# Side-chain substitutions in a minibinder against an HU family protein

A tyrosine presents its broad aromatic ring from one of the helices of the target, an HU family DNA-binding protein from Paracoccaceae. The neighbouring surface mixes aliphatic side chains with polar and acidic ones, and an 87-residue helical minibinder was modelled against it.

Target sequence: MTDNDDINDVPADETATEAEETAMLRKREIVAHVSQDTGQSKADVRLILDSALGYMRQGLLDGNELHYPTLGKIRIKHPNREGAKPMYRLIPAKDARIAAMQESDDD

Starting binder: SSNSSDIEAIFVAILAIIEALAAIIEIRRLARRGGGGSGEIKKLKKIARQFANRAIGRLEKNAPDDPLAQNLIAIARRVRKNLDSIS

A model of the two together, with the target as the first chain:
């Protein structure tokens, strides 16, 4: 946690206290892992990841649900109450290799 | 409008680069295990190069002056170069 150079850790209440017992996967570790897996520089990985995730964020804000097979689905619930904010639910994908076999069966 | 055309080309190119990177991950897995024949790795290299070329072509045609597009073109060219270094 103390080695995160690229993170502005704001101790906001939005980071649930209950999550402190769960390990946090941070941007720095994600970038390093993808860089190692692809052989691309961390800077190149960072630009691609930030661009792709920024697009996904904007899509969600525009009311689109997301389906990205290696991640899963993000669904949006729109409460009928006036002023209620949308709620987002991630349904994680199954293992990509297992998902490929299941797609065969479900199709 | 340049907004809709440039944005679409940029996102299509990002997805193509991601597909090229996914192919590279698979090439590296096959090379490490020794189970993939040289023909399979050659095919995956061709696919990855095609995705990188598609990204470059779209960006050069549709968003040649966009600073993000220029960065993505440079990344796609580095992806192609790195493909050649994978045995």
């Amino acid at each position: 946690m103390t080695d995160n150079d690229d993170i502005n850790d704001v101790p906001a209440d939005e980071t649930a206290t209950e999550a402190e017992e769960t390990a946090m996967l941070r941007k720095r570790e994600i970038v390093a892992h993808v860089s190692q897996d692809t052989g691309q520089s961390k800077a190149d990985v960072r630009l691609i990841l930030d661009s792709a995730l920024g697009y996904m964020r904007q899509g969600l804000l525009d009311g689109n649900e997301l389906h990205y097979p290696t991640l899963g689905k993000i669904r949006i619930k729109h409460p009928n109450r006036e002023g209620a904010k949308p709620m987002y639910r991630l349904i994680p994908a199954k293992d990509a290799r297992i998902a490929a076999m299941q797609e065969s069966d479900d199709d | 409008s340049s907004n809709s055309s440039d944005i679409e080309a940029i996102f299509v190119a990002i997805l193509a680069i991601i597909e090229a990177l996914a192919a590279i991950i698979e090439i590296r897995r096959l090379a490490r295990r020794g189970g993939g024949g040289s023909g399979e790795i050659k095919k995956l290299k061709k696919i990855a190069r095609q995705f990188a070329n598609r990204a470059i072509g779209r960006l050069e045609k549709n968003a040649p002056d966009d600073p993000l597009a220029q960065n993505l073109i440079a990344i796609a060219r580095r992806v192609r170069k790195n493909l050649d270094s994978i045995s």

All structures and outcomes described here were predicted by computation, and none was tested experimentally. At the start, the binder's first helix ran along the target from Y55, past A52, S51 and I48, to T38 and D37. Its third helix met target L47, I48, D44 and Q40. Each mutant was made from, and compared with, the best design up to that point, called the working design.

## 1. I14→L and R78→Y

The predicted verdict on I14→L with R78→Y was weaker binding. Binder I14 had rested against target S51 and A52, and R78 had formed a salt bridge with D44, which neutral tyrosine cannot reproduce. The mutant had no reliable placement on the target, so neither substitution could be blamed individually.

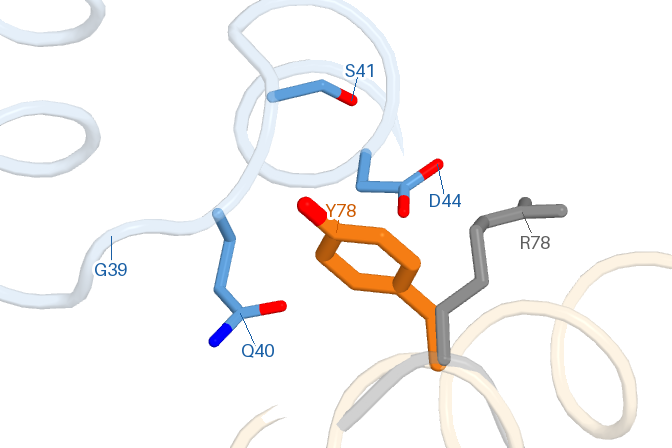
R78→Y near target G39, Q40, S41 and D44, with the mutant laid onto the earlier pose; the old side chain is gray, the new one orange and the target blue. Throughout, dashed lines are the polar contacts of just the one model drawn; the text goes by what most predictions agree on, which may be fewer bonds.

## 2. I25→R

I25→R counted as a loss for predicted binding. The isoleucine, in the first helix, had lain against target D37 and T38. Arginine might have paired with the aspartate, but no dependable pose emerged, suggesting that a long, charged side chain suited this spot poorly.

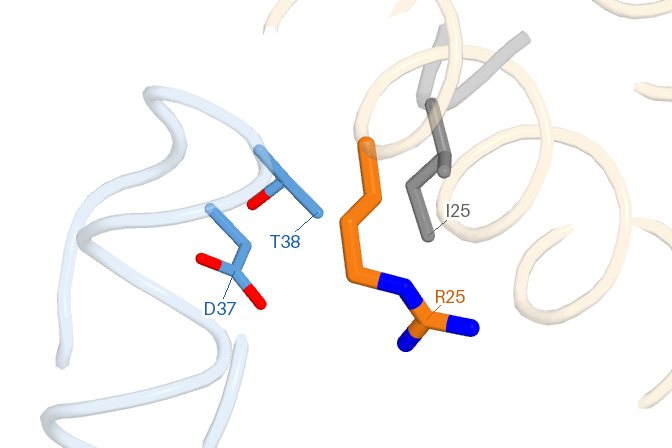
I25→R beside target D37 and T38.

## 3. F11→L and I25→G

Following F11→L and I25→G, the complex showed impaired predicted binding. Binder F11 had packed against target Y55, and I25 against D37 and T38. Leucine removed an aromatic ring, while glycine removed a side chain and tends to destabilise helices. With the pose uncertain, these effects could not be separated.

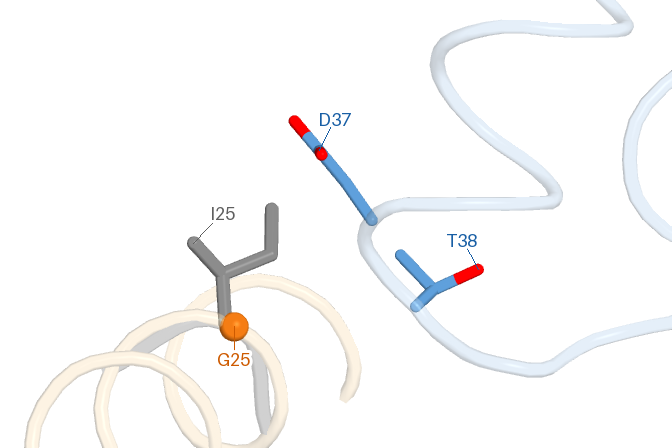
I25→G near target D37 and T38, with the mutant laid onto the earlier pose.

## 4. I14→L and I24→R

Combining I14→L with I24→R appeared to hurt binding in the model, and no convincing pose was found. Arginine put a charge where binder I24 had touched target T38, and leucine altered the shape facing S51 and A52. I14→L had now featured in two rejected mutants, though never alone.

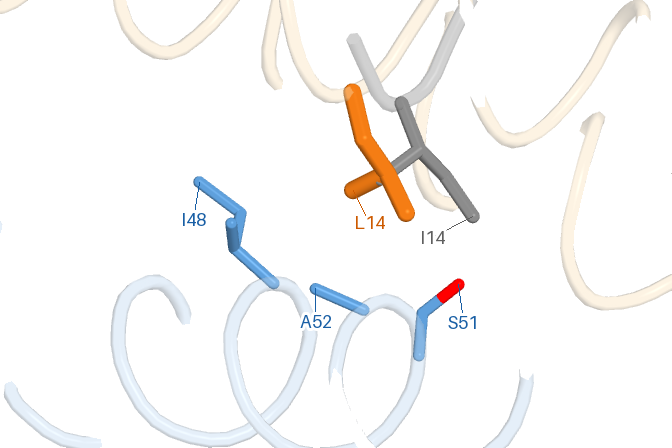
I14→L with target I48, S51 and A52.

## 5. I75→A and V79→I

With I75→A and V79→I, the binder was expected to hold the target more tightly. In the third helix, I75 had touched target D44, L47 and I48, whereas alanine retained only D44. One turn along, I79 packed against Q40, which valine had merely grazed. Binder L72 also gained contact with L47, and I7 with Y55. Redistributing bulk may have seated the helix better, and both substitutions entered the working design.

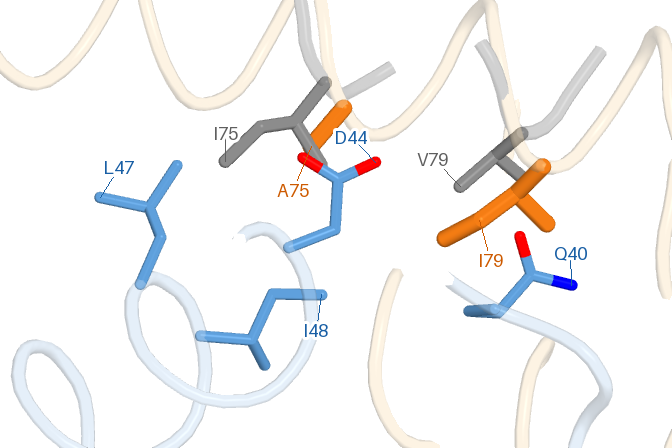
I75→A and V79→I with target Q40, D44, L47 and I48.

## 6. L21→F and N71→Q

Predicted engagement with the target faded after L21→F and N71→Q. The phenylalanine kept the contacts of binder L21 with target T38 and Q40 and also reached V45 and I48. Glutamine touched L47, as asparagine had. The contacts did not explain the decline, but broader contact evidently did not guarantee a better design.

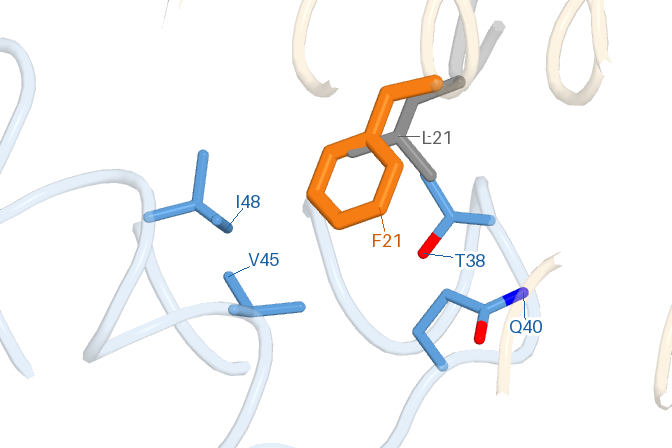
L21→F with target T38, Q40, V45 and I48.

## 7. I79→Q

For I79→Q, the verdict was much weaker predicted binding. Binder I79 had packed against target Q40, and the glutamine mutant could not be placed with confidence. Although two glutamines can hydrogen-bond, this lone substitution suggested that the position needed nonpolar packing, even opposite a polar residue.

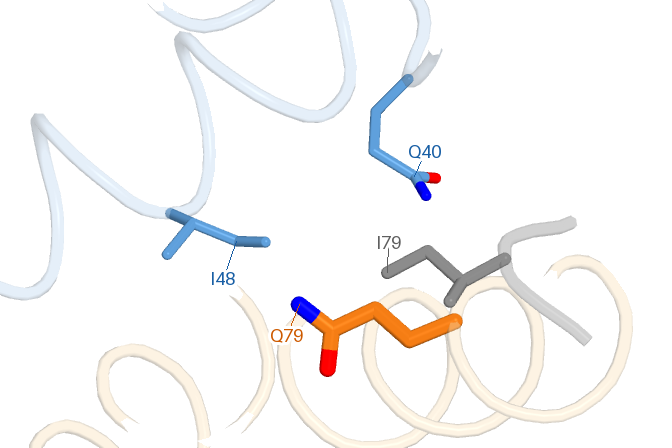
I79→Q with target Q40 and I48.

## 8. E26→K and N71→R

E26→K with N71→R was a gain for predicted binding. Binder E26 had lacked a stable target contact, and lysine only brushed Q102. R71 continued to pack against L47, presumably through its aliphatic stem. Both substitutions made the binder more positive, which may have suited this acidic target. Their contributions were not separated, and both were retained.

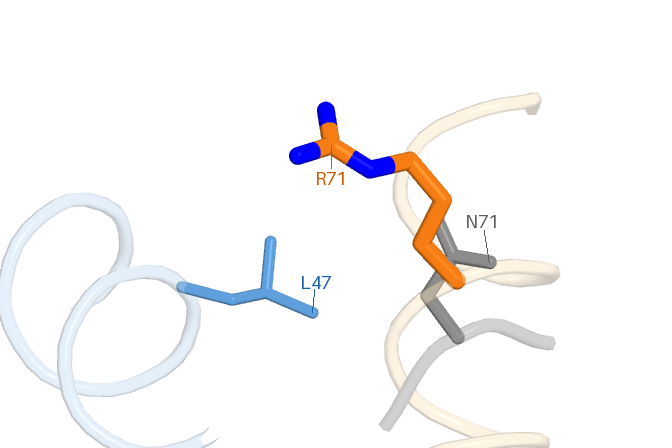
N71→R beside target L47.

## 9. I7→A and R78→V

After I7→A and R78→V, modelled binding was severely impaired, and no reliable pose remained. Binder I7 had touched target Y55, while R78 had both packed against D44 and paired with its charge. Valine could supply neither that reach nor that charge. Both replacements of R78 thus accompanied a decline, although each came with another substitution.

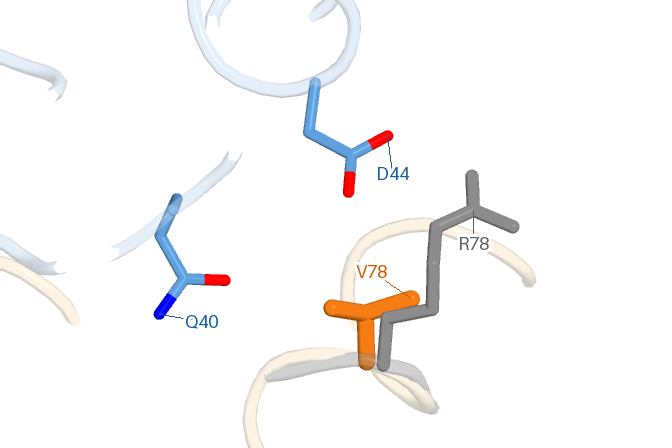
R78→V with target Q40 and D44.

## 10. I17→F and R29→N

I17→F and R29→N together seemed to harm predicted binding greatly. Binder I17 had packed against target I48, whereas R29 had only skimmed Q102. The ring may have crowded a close aliphatic fit, and asparagine removed a positive charge, but without a trustworthy pose both explanations remained conjectures.

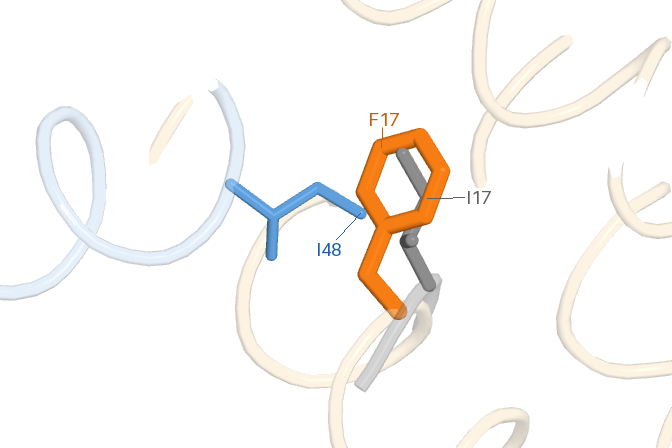
I17→F beside target I48.

## 11. F11→P and I47→K

Following F11→P and I47→K, the binder was predicted to bind more tightly. Proline still packed against target Y55, although binder I7 lost that contact. In the second helix, K47 hydrogen-bonded to the backbone of target D105, where isoleucine had had no lasting partner. The gain could have come from either site, and both substitutions were carried forward. An aromatic residue at position 11 was evidently dispensable.

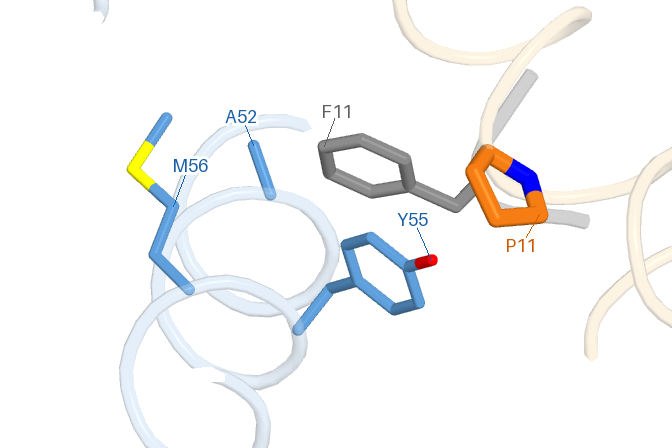
F11→P with target A52, Y55 and M56.

## 12. L15→F

L15→F strengthened the modelled engagement with the target. Binder L15 had made no persistent contact, but phenylalanine packed against target A52, Y55, M56 and Y68. Its larger, flat side chain probably reached a hydrophobic and aromatic patch that leucine had left uncovered. This gain belonged to a single substitution, which joined the working design.

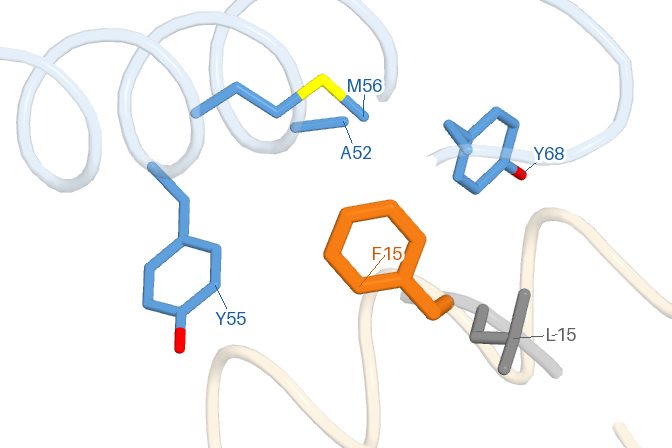
L15→F with target A52, Y55, M56 and Y68.

## 13. P11→A and E40→M

The computed verdict on P11→A with E40→M was essentially unchanged binding. Alanine touched target Y55 as proline had, suggesting that a small side chain sufficed. Methionine reached D106 from the second helix, where binder E40 had had no regular contact, but the pair brought no net benefit and was not adopted.

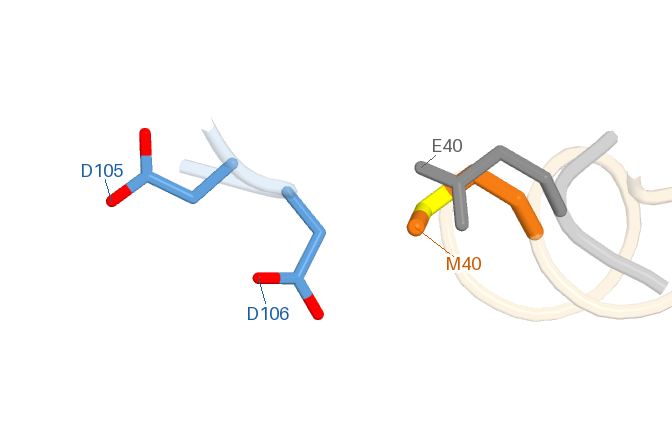
E40→M with target D105 and D106.

## 14. I25→A and A52→L

I25→A with A52→L came out ahead in predicted binding, and both were kept. Binder A25 retained contact with target D37 but gave up T38, while binder R28 gained packing against G39. Alanine may have allowed a closer approach without the length of arginine or the flexibility of glycine. Binder position 52 had no consistent target contact before or after, so any contribution from leucine was probably indirect.

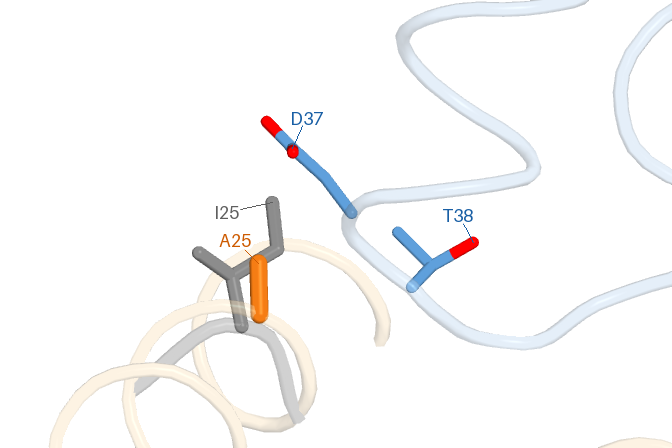
I25→A with target D37 and T38.

## 15. K46→R and R77→K

Following K46→R and R77→K, the complex showed about the same predicted binding. These binder positions, in the second and third helices, made no sustained target contact in either form. Both exchanges also preserved charge, so little effect was plausible, and the working design stood.

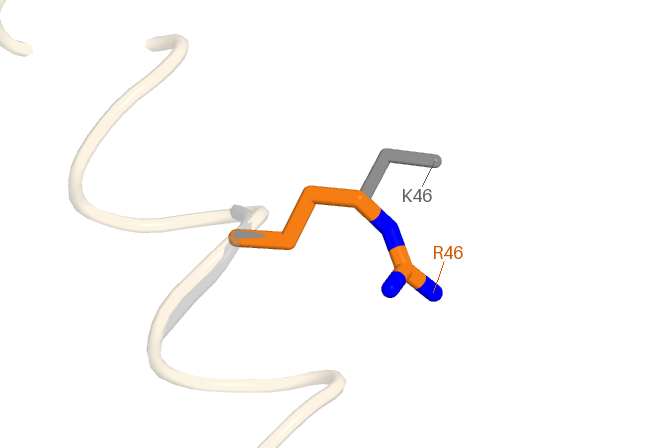
K46→R, with the old binder laid onto the new pose and no target residue close enough to be drawn.

## 16. I18→L and A31→L

I18→L and A31→L seemed to matter little for modelled binding and were not retained. Binder L18 packed against target I48 just as isoleucine had, suggesting that either aliphatic shape fitted. Position 31, further along the first helix, remained without a stable partner on the target.

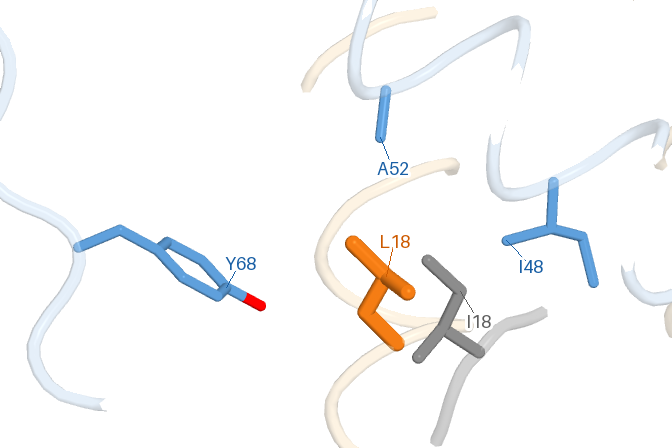
I18→L with target I48, A52 and Y68.

## 17. S5→R and A75→P

With S5→R and A75→P, the binder was expected to bind about as tightly as the working design, which was kept. Binder position 5 still had no settled contact. P75 preserved alanine's packing against target D44, and binder L68 gained contact with S51. Proline usually strains a helix, but no net penalty appeared here.

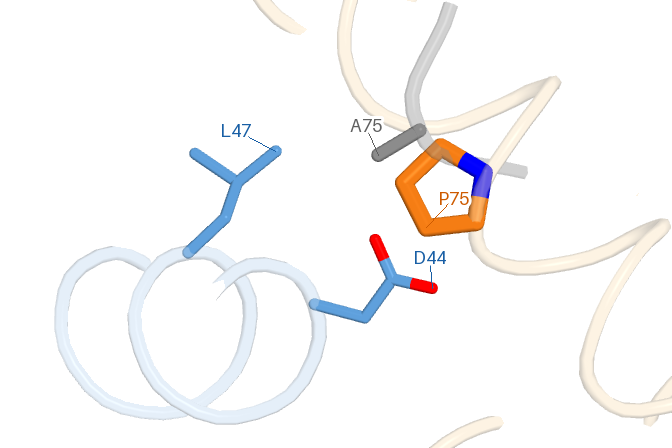
A75→P with target D44 and L47.

## 18. D6→I and K81→R

Predicted engagement held roughly steady after D6→I and K81→R. Neither binder position touched the target consistently, before or after. Binder K47 formed a salt bridge with target D105, but this brought no evident advantage, and the substitutions were set aside.

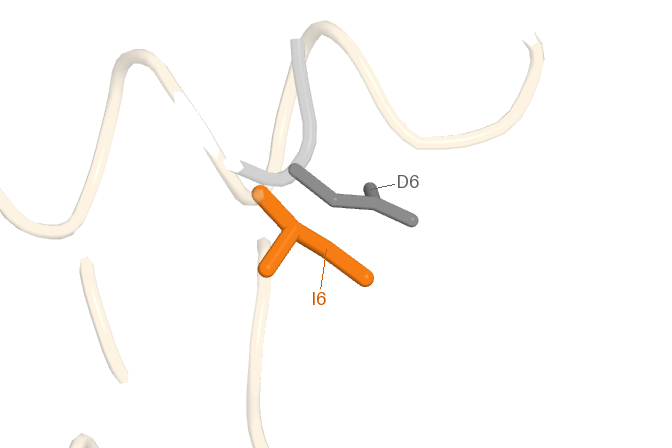
D6→I, with no target residue close enough to be drawn.

## 19. I14→S and I79→H

The verdict on I14→S with I79→H was a large fall in predicted binding. Binder S14 hydrogen-bonded to target S51 and still touched A52. H79 hydrogen-bonded to Q40 and packed against Q40, D44 and I48. Binder L68 gained contact with L47, L72 with I48, and K47 a salt bridge with D105, while L21 lost I48. The new polar contacts probably failed to repay the loss of hydrophobic packing, consistent with I79→Q, although the two substitutions could not be disentangled.

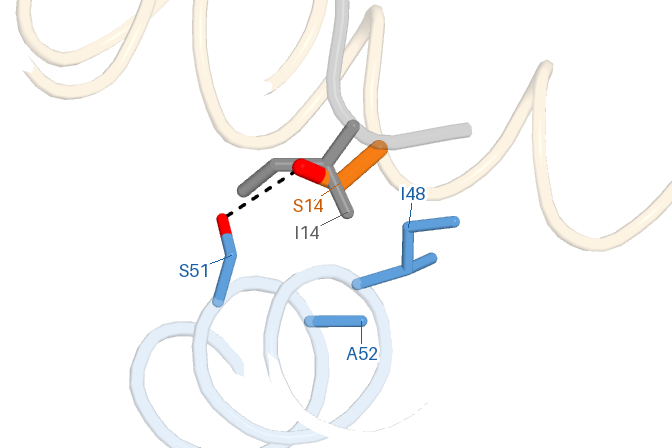
I14→S with target I48, S51 and A52.

## The final design and the preferences of the target

The best design was mutant 14, which had a confidently modelled interface and was predicted to bind far better than the starting binder. It carried F11→P, L15→F, I25→A, E26→K, I47→K, A52→L, N71→R, I75→A and V79→I.

Final binder: SSNSSDIEAIPVAIFAIIEALAAIAKIRRLARRGGGGSGEIKKLKKKARQFLNRAIGRLEKNAPDDPLAQRLIAAARRIRKNLDSIS

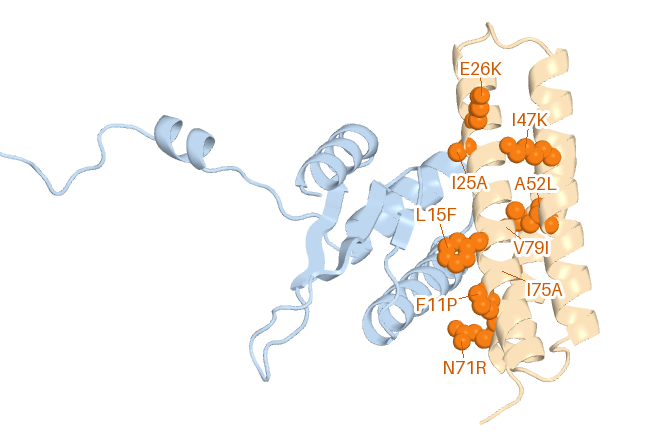
The final complex, with the target pale blue, the binder pale orange and side chains that differ from the start shown as orange spheres.

The predictions favoured a largely hydrophobic first helix, with binder F15 covering target A52, Y55, M56 and Y68. Aliphatic residues carried the middle of the interface: I14 against S51 and A52, isoleucine or leucine at 18 and I17 against I48, and L21 and I24 against T38. Small residues were accommodated at binder positions 11, 25 and 75, facing Y55, D37 and D44 respectively. In the third helix, the favoured arrangement placed R71 and L72 against target L47, and I79 against Q40. Polar anchors completed the interface, with binder R28 bonded to the backbone of Q36 and D37, R78 paired with D44, and N82 bonded to Q40.

The predictions argued most directly against glutamine at binder position 79 and arginine at 25. Paired substitutions also cautioned, less conclusively, against replacing I14 or R78, and against aromatic rings at 17 or 21, arginine at 24, glycine at 25 and histidine at 79. Overall, they favoured well-fitted nonpolar packing over additional hydrogen bonds bought at its expense.